User: The target is the bacterial hydrogenase maturation factor HypA: MHELGLVFEVLNRVKGAVEENQIEPQQVAAVVLDVGEASTVVPKYMKECWPAAVDRTEYEHVDLKINELTAVVECKQCGNLYEYLNNDRKCPKCGCEKAALVTGKEFQLKEILLYDD

The starting nanobody, numbered sequentially along its chain, is: EVQLVESGGGLVQPGGSLRLSCAASGRTFSINTMAWYRQAPGKGRELVAGIGSSIPTRYADSVKGRFTISRDNAKNTLYLQMNSLRPEDTAVYYCAAKAGLMFDDRAYDPSNMDYWGQGTLVTVSS

Folding the sequences together gives this model.
Amino acid sequence: MHELGLVFEVLNRVKGAVEENQIEPQQVAAVVLDVGEASTVVPKYMKECWPAAVDRTEYEHVDLKINELTAVVECKQCGNLYEYLNNDRKCPKCGCEKAALVTGKEFQLKEILLYDD
Amino acid sequence: EVQLVESGGGLVQPGGSLRLSCAASGRTFSINTMAWYRQAPGKGRELVAGIGSSIPTRYADSVKGRFTISRDNAKNTLYLQMNSLRPEDTAVYYCAAKAGLMFDDRAYDPSNMDYWGQGTLVTVSS
Repeated sequence: MHELGLVFEVLNRVKGAVEENQIEPQQVAAVVLDVGEASTVVPKYMKECWPAAVDRTEYEHVDLKINELTAVVECKQCGNLYEYLNNDRKCPKCGCEKAALVTGKEFQLKEILLYDD
Repeated sequence: EVQLVESGGGLVQPGGSLRLSCAASGRTFSINTMAWYRQAPGKGRELVAGIGSSIPTRYADSVKGRFTISRDNAKNTLYLQMNSLRPEDTAVYYCAAKAGLMFDDRAYDPSNMDYWGQGTLVTVSS
């Protein structure tokens, strides 16, 4: 499963950052990802796979949080910027279906949140 | 839970130097990103310099080569060495800190800072 491999990669990056910064794994409350809607990553499947990655590790308690970022495109006909999926993949000004992606392919570790106590 | 106290501000002549300090106290173990901001009269707050363990050190273009940010982790203290000061450097300087780890330039966005000091005034004037 594509997302199963991705959650393991995320956890490995988290482990490296935690060790490098001398953070105790028990201090980690959540891992926050930015995921663009034009990426190949499906947030629902990432969340479903996360327990398998953290099970029987020092990170079993850690929550996975995902910021879903909209895809913004530029119409190739009129230059209008619009949200791609929210407009049924059509320019709301001119109806053209040809567009260039401006944002929305994100898949990145944004933040590791720690407990405040 | 974290308190930041700035010191070292004052009146200095153009071309002079000052060293600002920001002492962090309280539950400081989670602080990995710190920065200096400044706000001149009639202007918005702007990043001067930032330092973090998970992102590169960053300077505003207007201070590069003149200011140096540094951090003493053992003392939980952030420093700003300000050399070759100019009248346009006149501002209230604020220390800020971010808990947890952030992995891109958004870490230096003021909206992502969790703790702020009270500010220290730097006046550069003849």

Expert: All structures and binding effects here are a model's predictions, plausible but not measured.

User: The nanobody starts without a reliable pose, so Phe103 in its CDR3 has no assignable contacts. Does Phe103Asn impair binding?

Expert: Yes, predicted binding is impaired. The pose stays uncertain, so contacts cannot explain why.

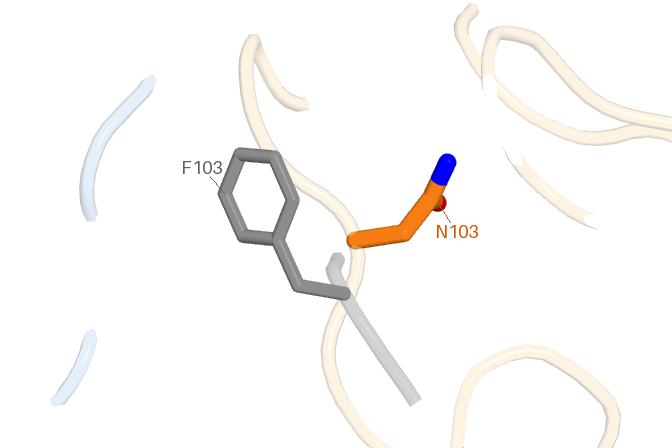
Phe103Asn, with the old binder laid onto the new pose, the old side chain gray and the new orange; target residues, otherwise blue, are too distant to draw. In every panel, a dashed line is a polar contact in that particular model; only those that persist from model to model count as bonds in the text.

User: Is the CDR3 variant Gly100Gln with Phe103Ser predicted to strengthen or weaken binding?

Expert: It is predicted to weaken it. No dependable pose emerges, and the two effects cannot be separated.

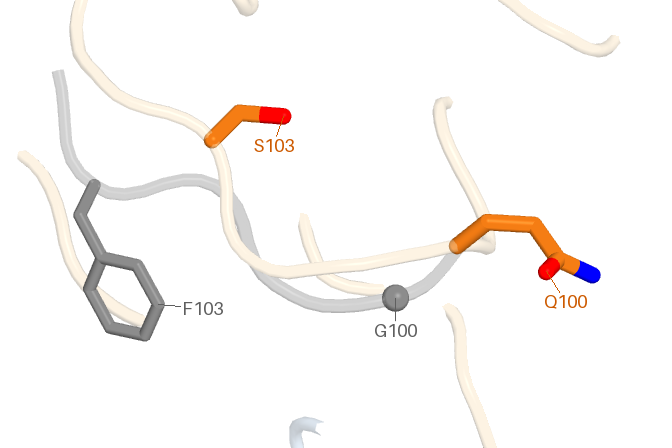
Gly100Gln and Phe103Ser, with the old binder laid onto the new pose and no target residue nearby.

User: Can you tell me whether Asn32Thr, in CDR1, damages the interface?

Expert: Binding likely holds about level, with the pose still unresolved. The starting design remains the baseline.

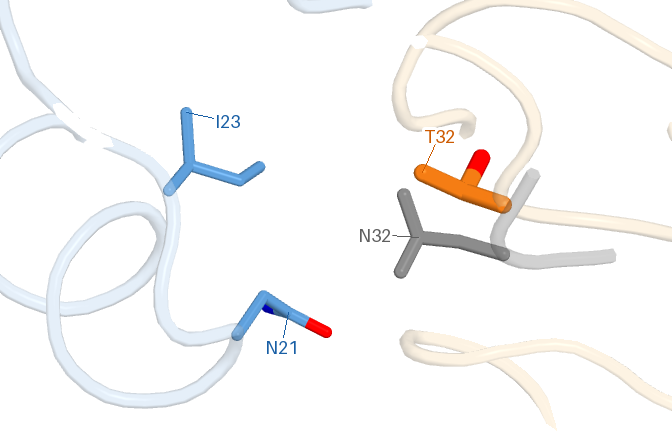
Asn32Thr with target Asn21 and Ile23.

User: Does Phe103Gln impair binding?

Expert: Yes, it is expected to, again without a trustworthy pose. Every polar replacement so far fares worse, hinting that the hydrophobic ring matters.

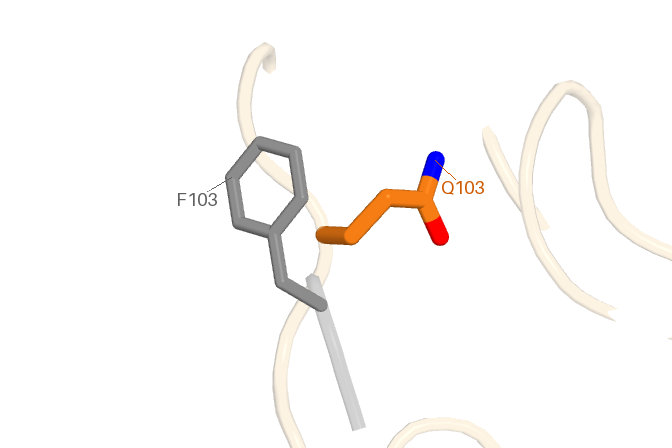
Phe103Gln, with the old binder laid onto the new pose and no target residue in range.

User: Ala99 in CDR3 also has no assignable contacts. Should Ala99Arg strengthen or weaken binding?

Expert: It is predicted to strengthen it, and becomes the baseline. A defined pose appears, with Arg99 hydrogen bonding to the backbone of target Tyr115. Its long side chain may reach far enough to anchor the loop.

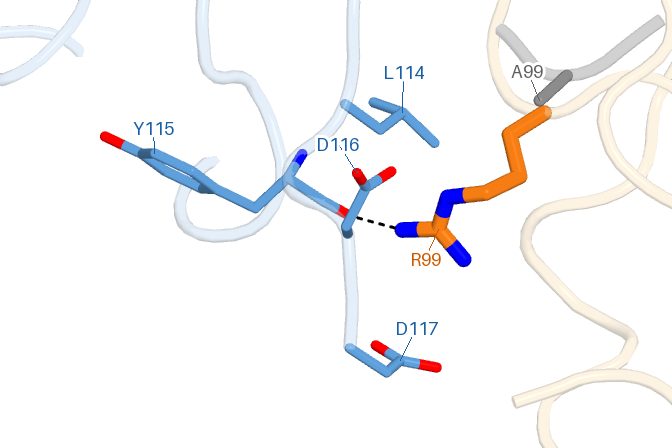
Ala99Arg with target Leu114, Tyr115, Asp116 and Asp117.

User: In that pose, CDR3's Leu101 nestles against target Ala17, Asn21, Ile23 and Ile112, sharing a backbone hydrogen bond with Ile112. Would Leu101Glu damage the interface?

Expert: Yes, binding likely suffers badly. The pose becomes uncertain, probably because burying a charge in this mostly nonpolar pocket is costly.

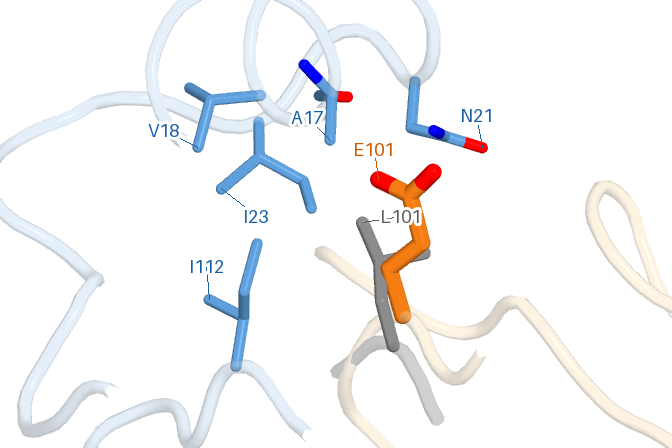
Leu101Glu laid onto the earlier pose, with target Ala17, Val18, Asn21, Ile23 and Ile112.

User: Ser30 in CDR1 only grazes target Leu114. Does Ser30Thr, together with Leu101Tyr in that pocket, impair binding?

Expert: Yes, predicted binding falls sharply, and no clear pose remains. Tyrosine may be too bulky for leucine's place, though neither mutation is tested alone.

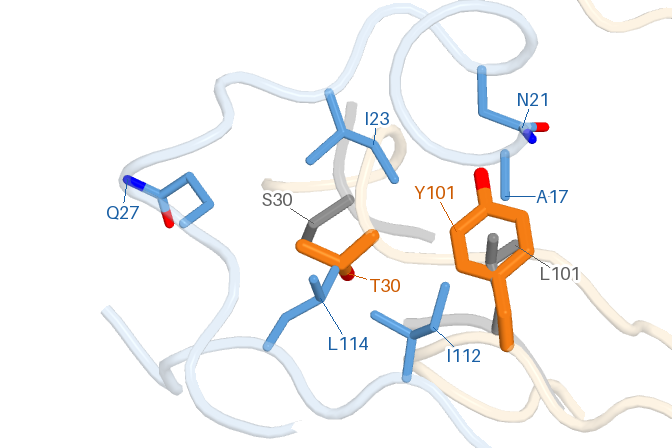
Leu101Tyr and Ser30Thr with target Ala17, Asn21, Ile23, Gln27, Ile112 and Leu114.

User: Between the binder's Arg99 and Leu101, Gly100 lightly brushes target Ile112 and Leu114. Do Arg99Phe, Gly100Phe and Leu101Lys together strengthen or weaken binding?

Expert: They are predicted to weaken it greatly, leaving no reliable pose. Losing arginine's hydrogen bond, crowding the loop and putting a charge in the pocket could each contribute.

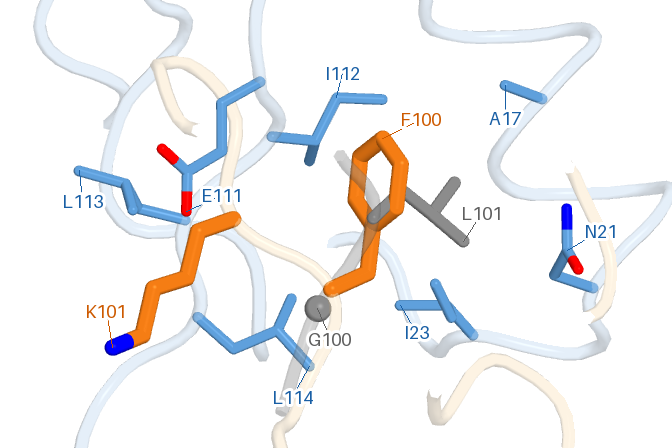
Leu101Lys and Gly100Phe laid onto the earlier pose, with target Ala17, Asn21, Ile23 and Glu111 through Leu114.

User: The baseline's Phe103 lies against target Ala17 and the strand from Leu109 to Ile112, with a backbone hydrogen bond to Lys110. Can you tell whether Phe103Pro damages the interface?

Expert: Binding likely suffers severely, and the pose is no longer defined. Proline lacks both the aromatic ring and a backbone NH, so it may spoil packing and strand pairing alike.

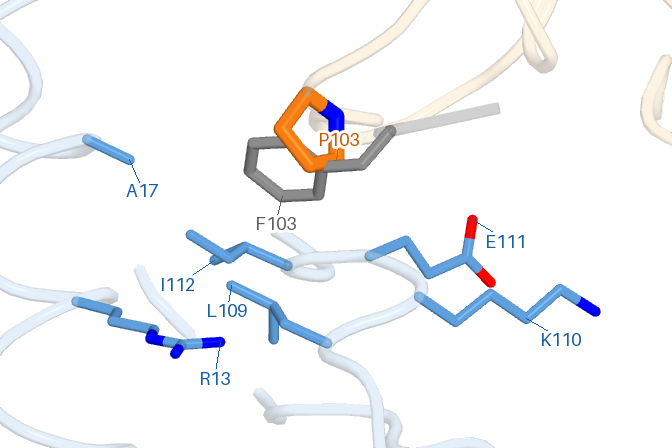
Phe103Pro with target Arg13, Ala17 and Leu109 through Ile112.

User: Arg27 in CDR1 forms a salt bridge with target Asp117, while Arg99 bonds to the backbone of target Tyr115. Does Arg27Tyr with Arg99Met impair binding?

Expert: Yes, modelled binding is far poorer, with no settled pose. Both mutations remove positive charge near the target's acidic tail, and methionine cannot replace arginine's hydrogen bond. Either could be responsible.

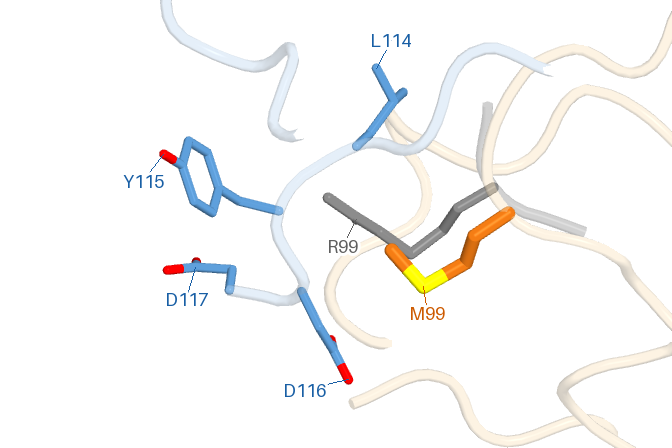
Arg99Met with target Leu114 through Asp117.

User: Is Phe103Leu, replacing the ring that rests on target Ala17 and the strand, expected to strengthen or weaken binding?

Expert: It is expected to weaken it greatly, and the pose turns uncertain. Leucine is hydrophobic and keeps the backbone NH, so the site apparently needs the ring's size or flat shape.

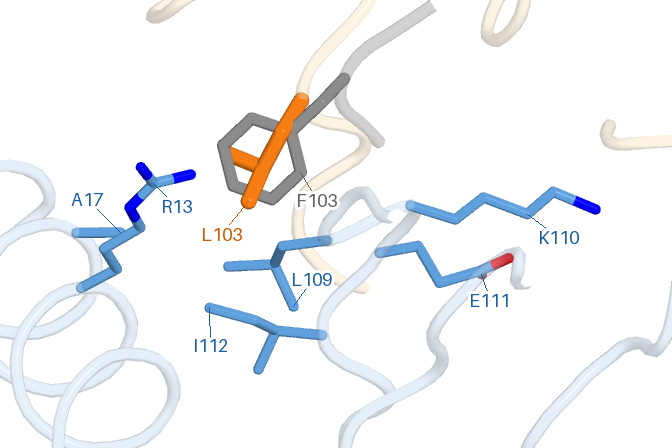
Phe103Leu with target Arg13, Ala17 and Leu109 through Ile112.

User: Phe29 in CDR1 leans on target Gln27. Would Phe29Asn damage the interface when combined with Arg99Asn and Phe103Asp, at the tail and strand contacts?

Expert: Yes, binding likely suffers heavily, and no credible pose survives. Losing Phe103 could suffice, given its other variants, but the effects are not isolated. The baseline still carries only Ala99Arg.

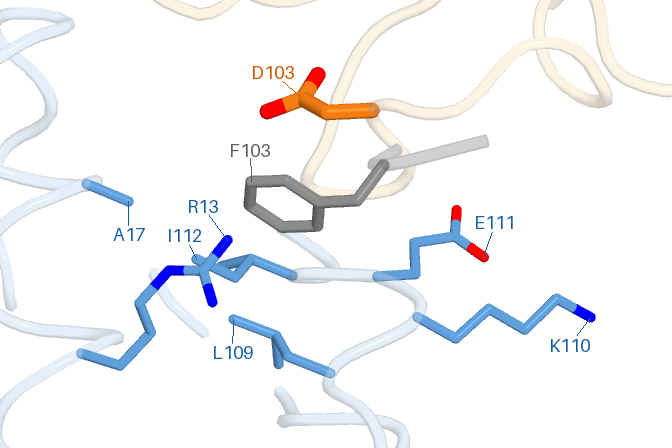
Phe103Asp laid onto the earlier pose, with target Arg13, Ala17 and Leu109 through Ile112.

User: Arg106 in CDR3 forms a salt bridge with target Asp34 but sits near the target's positive Lys110. Does Arg106Gly, with Phe29Ser at the Gln27 contact, impair binding?

Expert: No, it improves predicted binding, and both mutations join the baseline. Neither new residue makes a steady contact, but binder Asp104 gains a salt bridge with target Lys110. Removing arginine may relieve repulsion and free that lysine to pair, although Phe29Ser could also contribute.

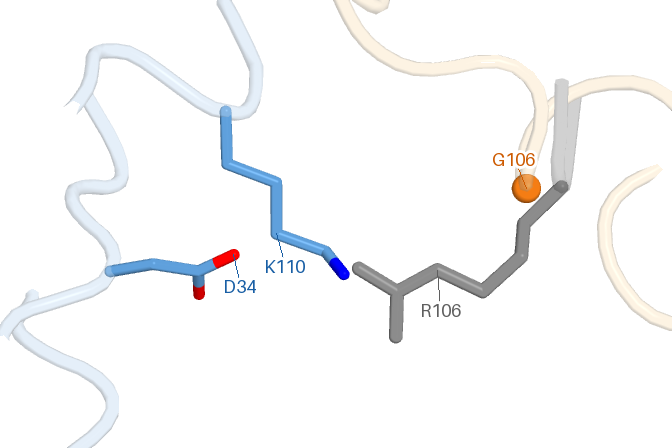
Arg106Gly with target Asp34 and Lys110.

User: Binder Ser30 now skims target Leu114 and Asp117. Is Ser30Gly predicted to strengthen or weaken binding?

Expert: Neither; predicted binding stays about the same, and the baseline keeps serine. Glycine just brushes Leu114, suggesting that serine's side chain adds little.

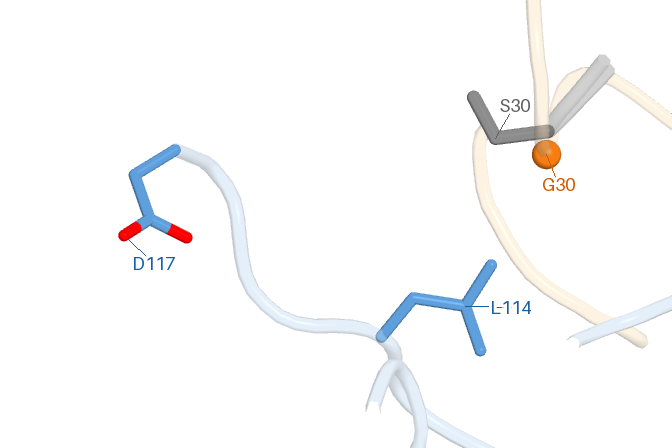
Ser30Gly with target Leu114 and Asp117.

User: Binder Arg27 now rests on target Asp117 and hydrogen bonds to its backbone, Ser30 makes those same light contacts, and CDR2's Ser54 has no steady partner. Would you be able to tell me whether Arg27Tyr, Ser30Gly and Ser54Glu together damage the interface?

Expert: They likely benefit binding greatly, and all are kept. Tyr27 lies against target Asp116 and Asp117 and hydrogen bonds to target Gln27, which also gains hydrogen bonds from binder Ser29. Gly30 grazes target Gln27 and Leu114. Glu54 hydrogen bonds to target Asn21, despite the like charge of target Glu20 nearby.

These new bonds may secure CDR1 and CDR2, but no single mutation can be credited. Since Arg27Tyr is tolerated here, Arg99Met looks the likelier cause of the earlier loss, though the surrounding sequence differs.

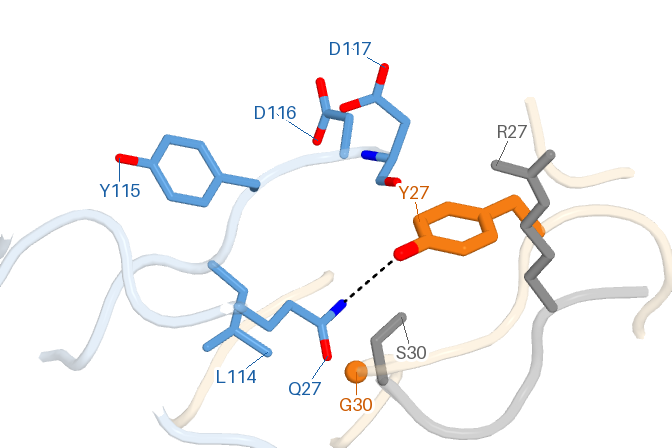
Arg27Tyr and Ser30Gly with target Gln27 and Leu114 through Asp117.

User: Which design is best overall?

Expert: The one carrying Arg27Tyr, Phe29Ser, Ser30Gly, Ser54Glu, Ala99Arg and Arg106Gly. It has a confidently modelled interface and is predicted to bind far better than the start: EVQLVESGGGLVQPGGSLRLSCAASGYTSGINTMAWYRQAPGKGRELVAGIGSEIPTRYADSVKGRFTISRDNAKNTLYLQMNSLRPEDTAVYYCAAKRGLMFDDGAYDPSNMDYWGQGTLVTVSS

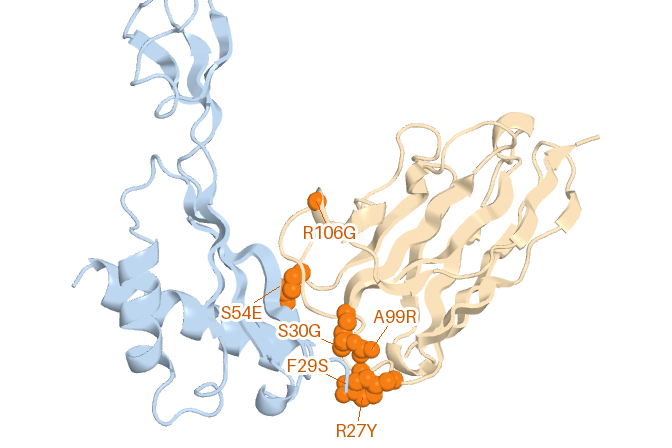
The final complex, with the target pale blue, the binder pale orange and the mutated side chains as orange spheres.

User: What does this target want from a binder?

Expert: The predictions favor a CDR3 that pairs its backbone with the target strand at Lys110 and Ile112, setting a leucine at binder position 101 and a phenylalanine at 103 between that strand and the neighboring helix. Complementary charges flank this core: in the best design, binder Lys98, Arg99 and Asp104 pair with target Glu111, Asp116 and Lys110, respectively.

At the edges they favor hydrogen bonding side chains, with binder Tyr27 and Ser29 meeting target Gln27, and binder Ser53 and Glu54 meeting target Asn21, though that evidence comes from combined mutations. They disfavor a charge at binder position 101 and any tested replacement of Phe103, even leucine. Less certainly, they also argue against extra bulk at 101, giving up Arg99, and placing a positive side chain beside target Lys110.